Minibinder variants against a Paenibacillaceae S-layer homology domain-containing protein

Target sequence: MENGASPFSDVKGAEWYASAIQTAYSYKLIDGLNDGTFRPTDSVTREQAIAILAKAMEITGLKAKLPAVEASESLRPFADADSVSKWAQPGMISCLQAGMISGRNGTQLAPKAFITRAEVAEIVQKLLQKSELI

Starting binder sequence: SLSNLAADDLVSLFEKIIEKQKLDDQQKANLKLLISQQKFIKAKNNGDPKAEKYFEEMKKLAKKYPFSKIVKILSIVAFLIVVFN

The two are predicted to dock like this:
Amino acid sequence: MENGASPFSDVKGAEWYASAIQTAYSYKLIDGLNDGTFRPTDSVTREQAIAILAKAMEITGLKAKLPAVEASESLRPFADADSVSKWAQPGMISCLQAGMISGRNGTQLAPKAFITRAEVAEIVQKLLQKSELI
Amino acid sequence: SLSNLAADDLVSLFEKIIEKQKLDDQQKANLKLLISQQKFIKAKNNGDPKAEKYFEEMKKLAKKYPFSKIVKILSIVAFLIVVFN
Repeated sequence: MENGASPFSDVKGAEWYASAIQTAYSYKLIDGLNDGTFRPTDSVTREQAIAILAKAMEITGLKAKLPAVEASESLRPFADADSVSKWAQPGMISCLQAGMISGRNGTQLAPKAFITRAEVAEIVQKLLQKSELI
Repeated sequence: SLSNLAADDLVSLFEKIIEKQKLDDQQKANLKLLISQQKFIKAKNNGDPKAEKYFEEMKKLAKKYPFSKIVKILSIVAFLIVVFN
């Protein structure tokens, strides 16, 4: 699905990654920034990555398998819970409930830190396992 | 350092799962798709002409195996997060 458009002024159609960004937007996995940009040269923070993963769980139906009752308790154990952006809190809660993340050092969400590829690998592995795709 | 191992960590982890877990052919294909994708990204970032080889591997897997919507979305998510780190 490559129809029409990156909505992002800073994603040129000639970039080799442009079609993937367009596809992700069409699936509602990403919204971009308020100024109409995606910022493809910026690193991805943990809260941004987790928000994308939470949207993926919603779209694929995996979110419906989560217990609905535990949402408000999920952030309280983490000393830096107040540093999670309000727009990122629902996705963070969903990923914690699903067991997709457990925090760094067991006590910190580190929402503004850049996510590492090792963290992505563990999350993707867990999603595949919970979906019985491995 | 962990950052130097990041892309190789994804490939190494998935290859280890294929080697050590009892997976059926479809489950292995799901991981091989992600492995080939990560190798493609690394090759494109480095200007390595092997990128074409890895893209062809992804196409061969897609011809031989049906991939569910979940696998397709996870490959896009892994792509987005890895390409921009």

All structures and binding outcomes came from computed predictions of the interface, not from measurement.

Trial 1. L was changed to Q at binder position 80, where the helix 4 leucine lay against target I21 and A24. Predicted affinity fell below that of the starting design, which remained the incumbent. The variant could not be placed reliably on the target, probably because a polar amide suited this nonpolar patch poorly.

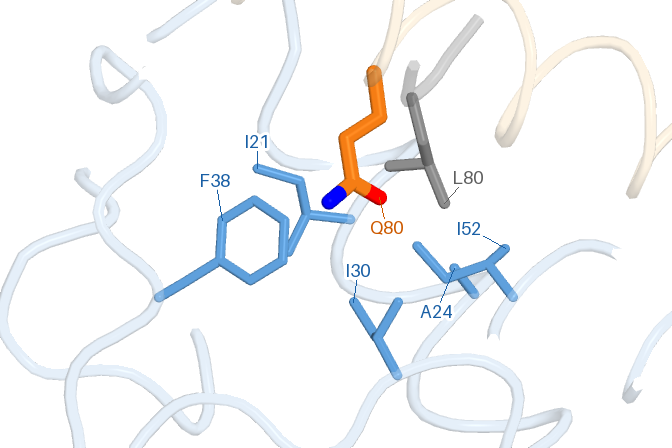
L to Q at position 80 near target I21, A24 and I52, with the old side chain gray, the new one orange and target residues blue. In every panel, a dashed line is a polar contact in that particular model; a bond that most other predictions lack is treated as absent in the text.

Trial 2. Three mutations were combined: I to R at position 17, L to F at 31 and F to Y at 40. The original residues touched target Q125, I134 and W16, respectively. According to the model, the set likely diminished binding. No dependable pose emerged, and the effects of added charge, bulk and a hydroxyl could not be separated.

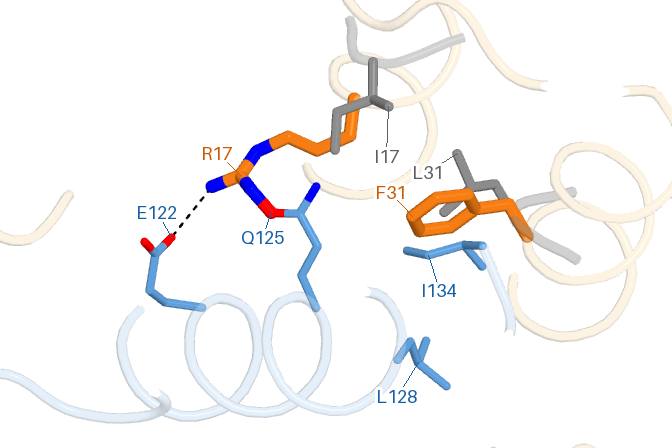
I to R at position 17 and L to F at 31, near target Q125 and I134.

Trial 3. I was changed to V at position 76, which contacted target A24 and Y27 from helix 4. The variant was modelled as equivalent to the incumbent and was not kept. Valine met target T23, A24 and L29, suggesting that a smaller branched hydrophobe could serve here.

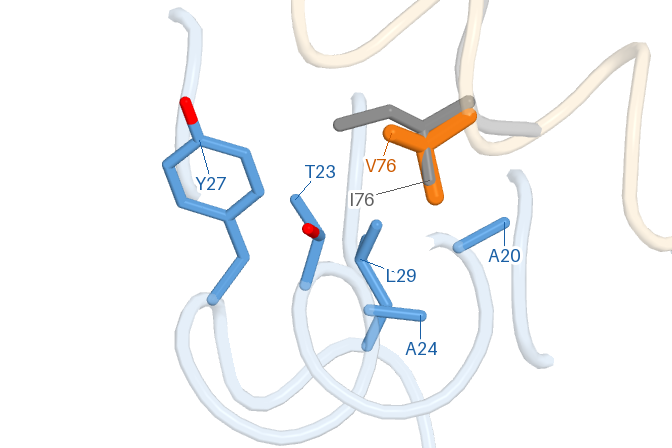
I to V at position 76, with target T23, A24, Y27 and L29.

Trial 4. I was changed to Q at position 17, where helix 1 rested on target Q125. Predicted affinity went down, and the binding geometry was uncertain. Although its target neighbor was polar, isoleucine may have supplied useful nonpolar packing or supported the binder's fold.

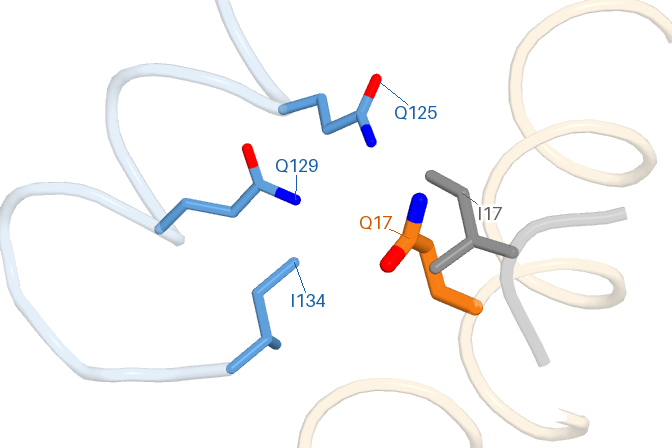
I to Q at position 17, with target Q125, Q129 and I134.

Trial 5. A to E at position 6 was paired with F to L at 84. The alanine touched target R117; the phenylalanine, just beyond helix 4, contacted target Y17, I21, F38 and P40 and shared a backbone hydrogen bond with V44. The model indicated no likely effect on binding, and the incumbent stayed. Glutamate touched R117 without a salt bridge, while leucine retained only F38 and P40. The contacts did not explain why these losses were tolerated.

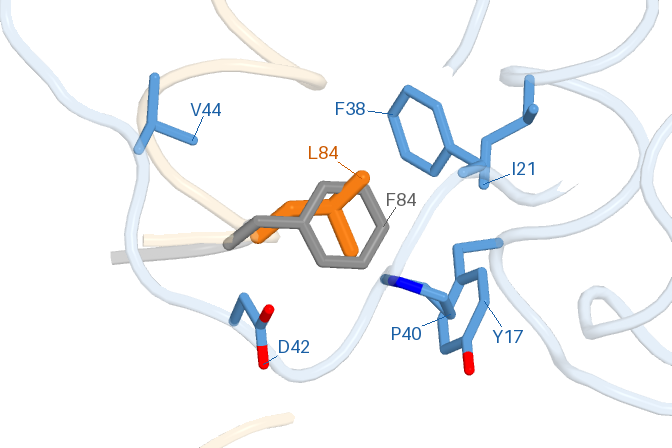
F to L at position 84, among target Y17, I21, F38 and P40.

Trial 6. Helix 2 received N to L at position 30 and L to Q at 34. The asparagine hydrogen-bonded to the backbone of target L133, and the leucine grazed target V124 and L128. The variant behaved as a compromised binder in the prediction, with no reliable pose. Losing the hydrogen bond, placing an amide beside hydrophobic residues, or both could have been responsible.

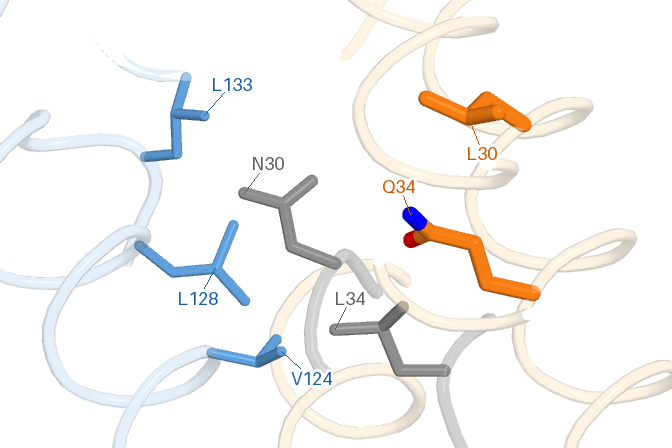
N to L at position 30 and L to Q at 34, with target V124, L128 and L133.

Trial 7. A to E at position 7 accompanied F to L at 84. The alanine only brushed target R117, while the phenylalanine sat among target Y17, I21, F38 and P40. Predicted affinity stayed about the same, and neither mutation was kept. Glutamate made no stable target contact, and leucine touched target F38, P40 and V44, again suggesting that position 84 did not require a ring.

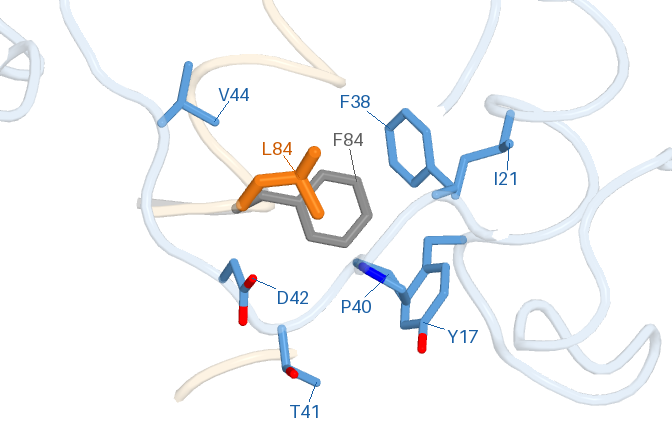
F to L at position 84, with target F38, P40 and V44.

Trial 8. Helix 4 received V to M at position 71 and I to L at 81. The valine contacted target L133, and the isoleucine target A49 and V120. According to the model, the pair likely enhanced binding greatly, and this variant became the incumbent. Methionine reached target L128 as well as L133, while leucine kept both existing partners. Longer reach, or replacing two β-branched residues with better helix formers, may have helped; neither mutation was tested alone.

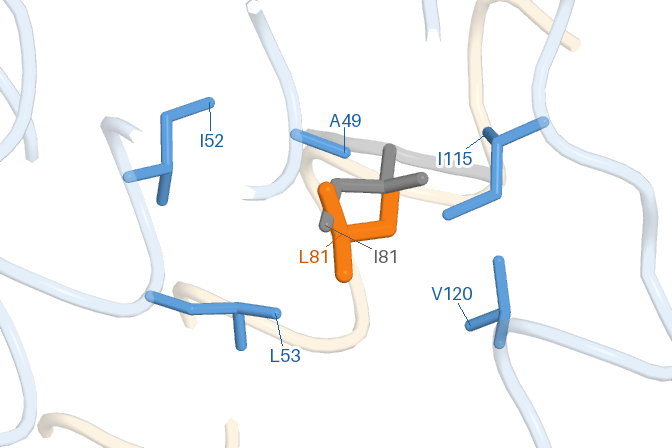
I to L at position 81, with target A49, I52 and V120.

Trial 9. A was changed to G at position 78, in marginal contact with target V124. The variant was modelled as a severely compromised binder. Glycine had no persistent target contact. Removing the methyl group may have left a gap, and glycine's flexibility may have destabilized helix 4.

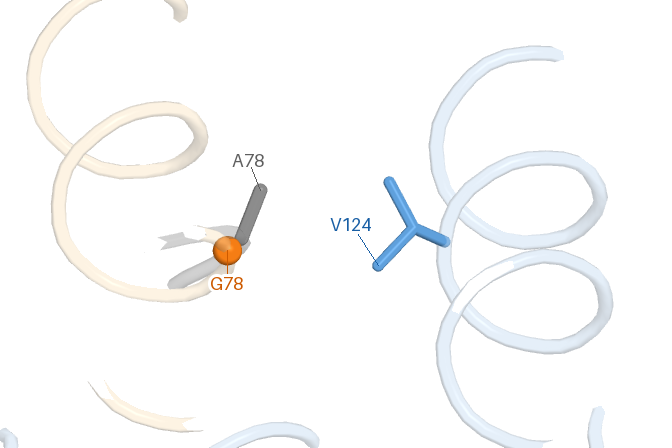
A to G at position 78, beside target V124.

Trial 10. I to L at position 41 was combined with N to Q at 85. The isoleucine touched target W16, and the terminal asparagine lay against target I115 and hydrogen-bonded to its backbone. Predicted affinity dropped sharply. Leucine still touched W16, and glutamine kept the I115 bond, added a backbone hydrogen bond to target S43 and contacted T116 and R117. These contacts did not account for the drop.

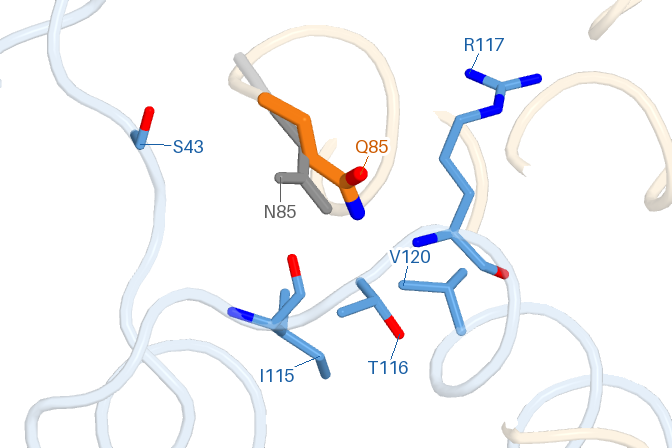
N to Q at position 85, with target S43, I115, T116 and R117.

Trial 11. Q was changed to K at position 27, where helix 2 met the target's last residue, I134. The model indicated that binding was likely enhanced, and the mutation joined the incumbent. Lysine contacted both target L133 and I134, and binder D8 gained a backbone hydrogen bond with target A118. The long, positive side chain may have suited this hydrophobic tail and the nearby acidic target E132, although no salt bridge appeared.

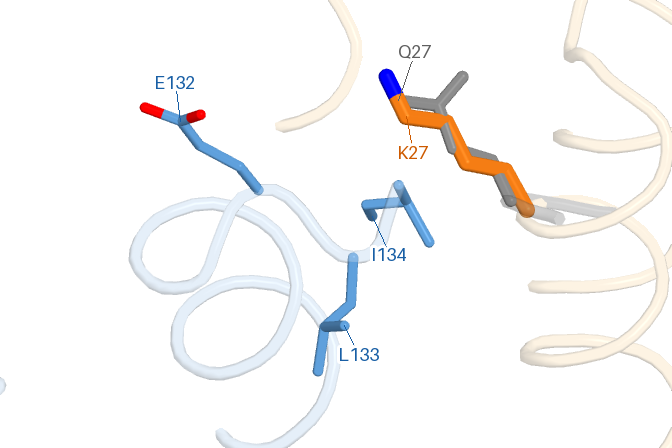
Q to K at position 27, with target E132, L133 and I134.

Trial 12. The mutations were L to F at position 10, F to D at 40 and I to N at 76. On the target, the leucine contacted A121 and V124, the phenylalanine W16, and the isoleucine T23, A24 and L29. The variant behaved as a far weaker binder in the model and lacked a trustworthy pose. Making two hydrophobic contacts polar was a plausible cause, though crowding at position 10 could have contributed.

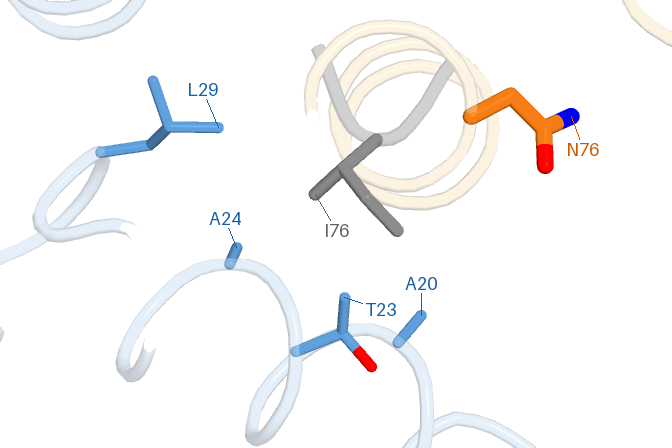
I to N at position 76, with target T23, A24 and L29.

Trial 13. A was changed to I at position 6, which had no stable target contact in the incumbent. Predicted affinity was essentially unchanged, and the incumbent stayed. Isoleucine reached target R117 and V120, while binder L2 and L5 met R117 and binder D9 formed a salt bridge with it. Lost helix 1 contacts with target A118, A121 and I134 may have offset these gains.

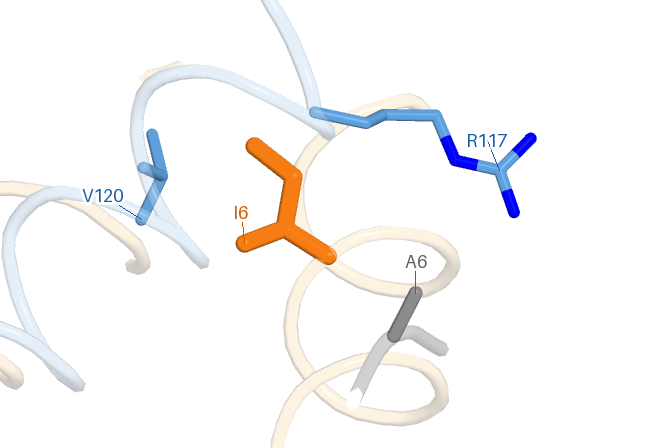
A to I at position 6 near target R117 and V120, with the old binder superimposed on the new pose.

Trial 14. F to T at position 40 was paired with A to M at 78; the old residues touched target W16 and V124, respectively. According to the model, the pair likely diminished binding greatly. Threonine lost W16, while methionine stayed against V124. The missing aromatic contact or excess bulk at position 78 could have explained the result.

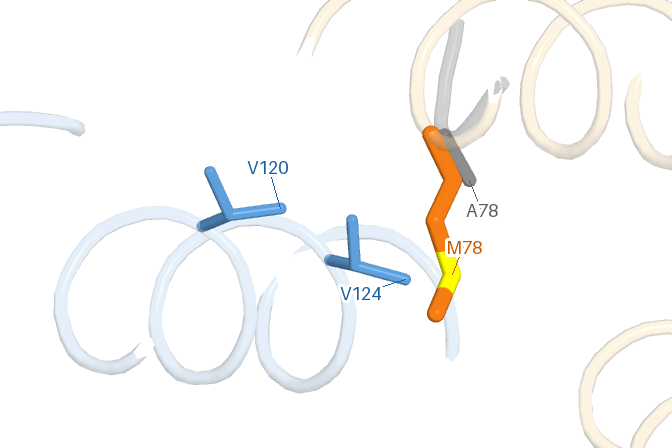
A to M at position 78, with target V120 and V124.

Trial 15. N to D at position 30 was combined with L to A at 31. The asparagine hydrogen-bonded to the backbone of target L133, and the leucine lay against target I134. The variant was predicted to be a much poorer binder, and its placement was unresolved. Aspartate's side chain cannot donate a hydrogen bond and alanine offers little surface, so either may have loosened the hold on the target's tail.

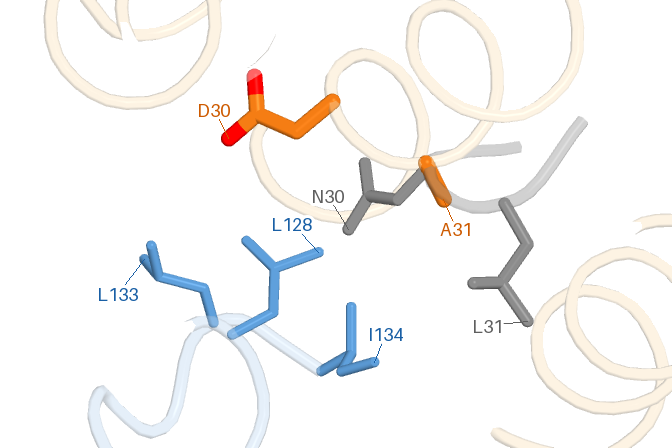
N to D at position 30 and L to A at 31, with target L133 and I134.

Trial 16. The mutations were A to I at position 6, I to K at 70 and L to V at 74. The alanine had no steady partner, the isoleucine touched target T60, and the leucine target L127 and L128. Predicted affinity rose, making this variant the incumbent. Binder K70 and V74 kept those partners and each added target L133, while helix 1 gathered around target R117 as in trial 13. Because the position 6 mutation alone had been neutral, the gain probably involved one or both helix 4 mutations, perhaps in concert with it.

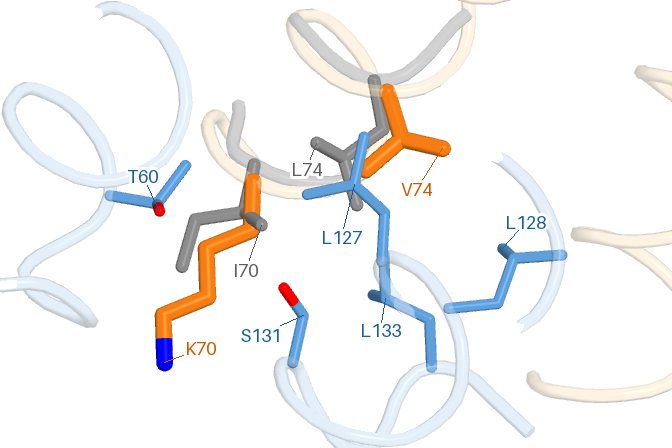
I to K at position 70 and L to V at 74, with target T60, L127, L128 and L133.

The trial 16 variant was the best overall and was predicted to bind far better than the start. It carried the new residues I6, K27, K70, M71, V74 and L81.

Final binder sequence: SLSNLIADDLVSLFEKIIEKQKLDDQKKANLKLLISQQKFIKAKNNGDPKAEKYFEEMKKLAKKYPFSKKMKIVSIVAFLLVVFN

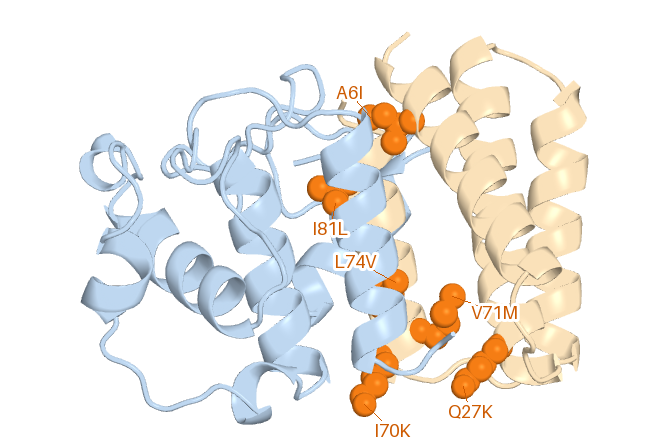
The final complex, with the target pale blue, the binder pale orange and side chains that differ from the start as orange spheres.

The predictions favored a largely hydrophobic face on binder helix 4: I or V at 76 and leucine at 80 against target A24, alanine at 78 against target V124, and M71 together with L81 against target L133 and V120, respectively. Binder I73, V77 and F79 also lined this face but were never varied, and position 84 accepted F or L. At the target's L133 and I134 tail, the favored binder residues were lysine at 27, a hydrogen-bond donor at 30, leucine at 31, and K70 with V74. Elsewhere, the best design held an aromatic F40 against target W16, a nonpolar residue at 17, and helix 1 against target R117, where extra contacts alone brought no predicted gain.

The predictions disfavored glutamine at binder position 17 or 80 and glycine at 78. Less conclusively, since the mutations came in combinations, they also argued against replacing binder N30, L31 or F40, enlarging A78, or pairing L41 with Q85.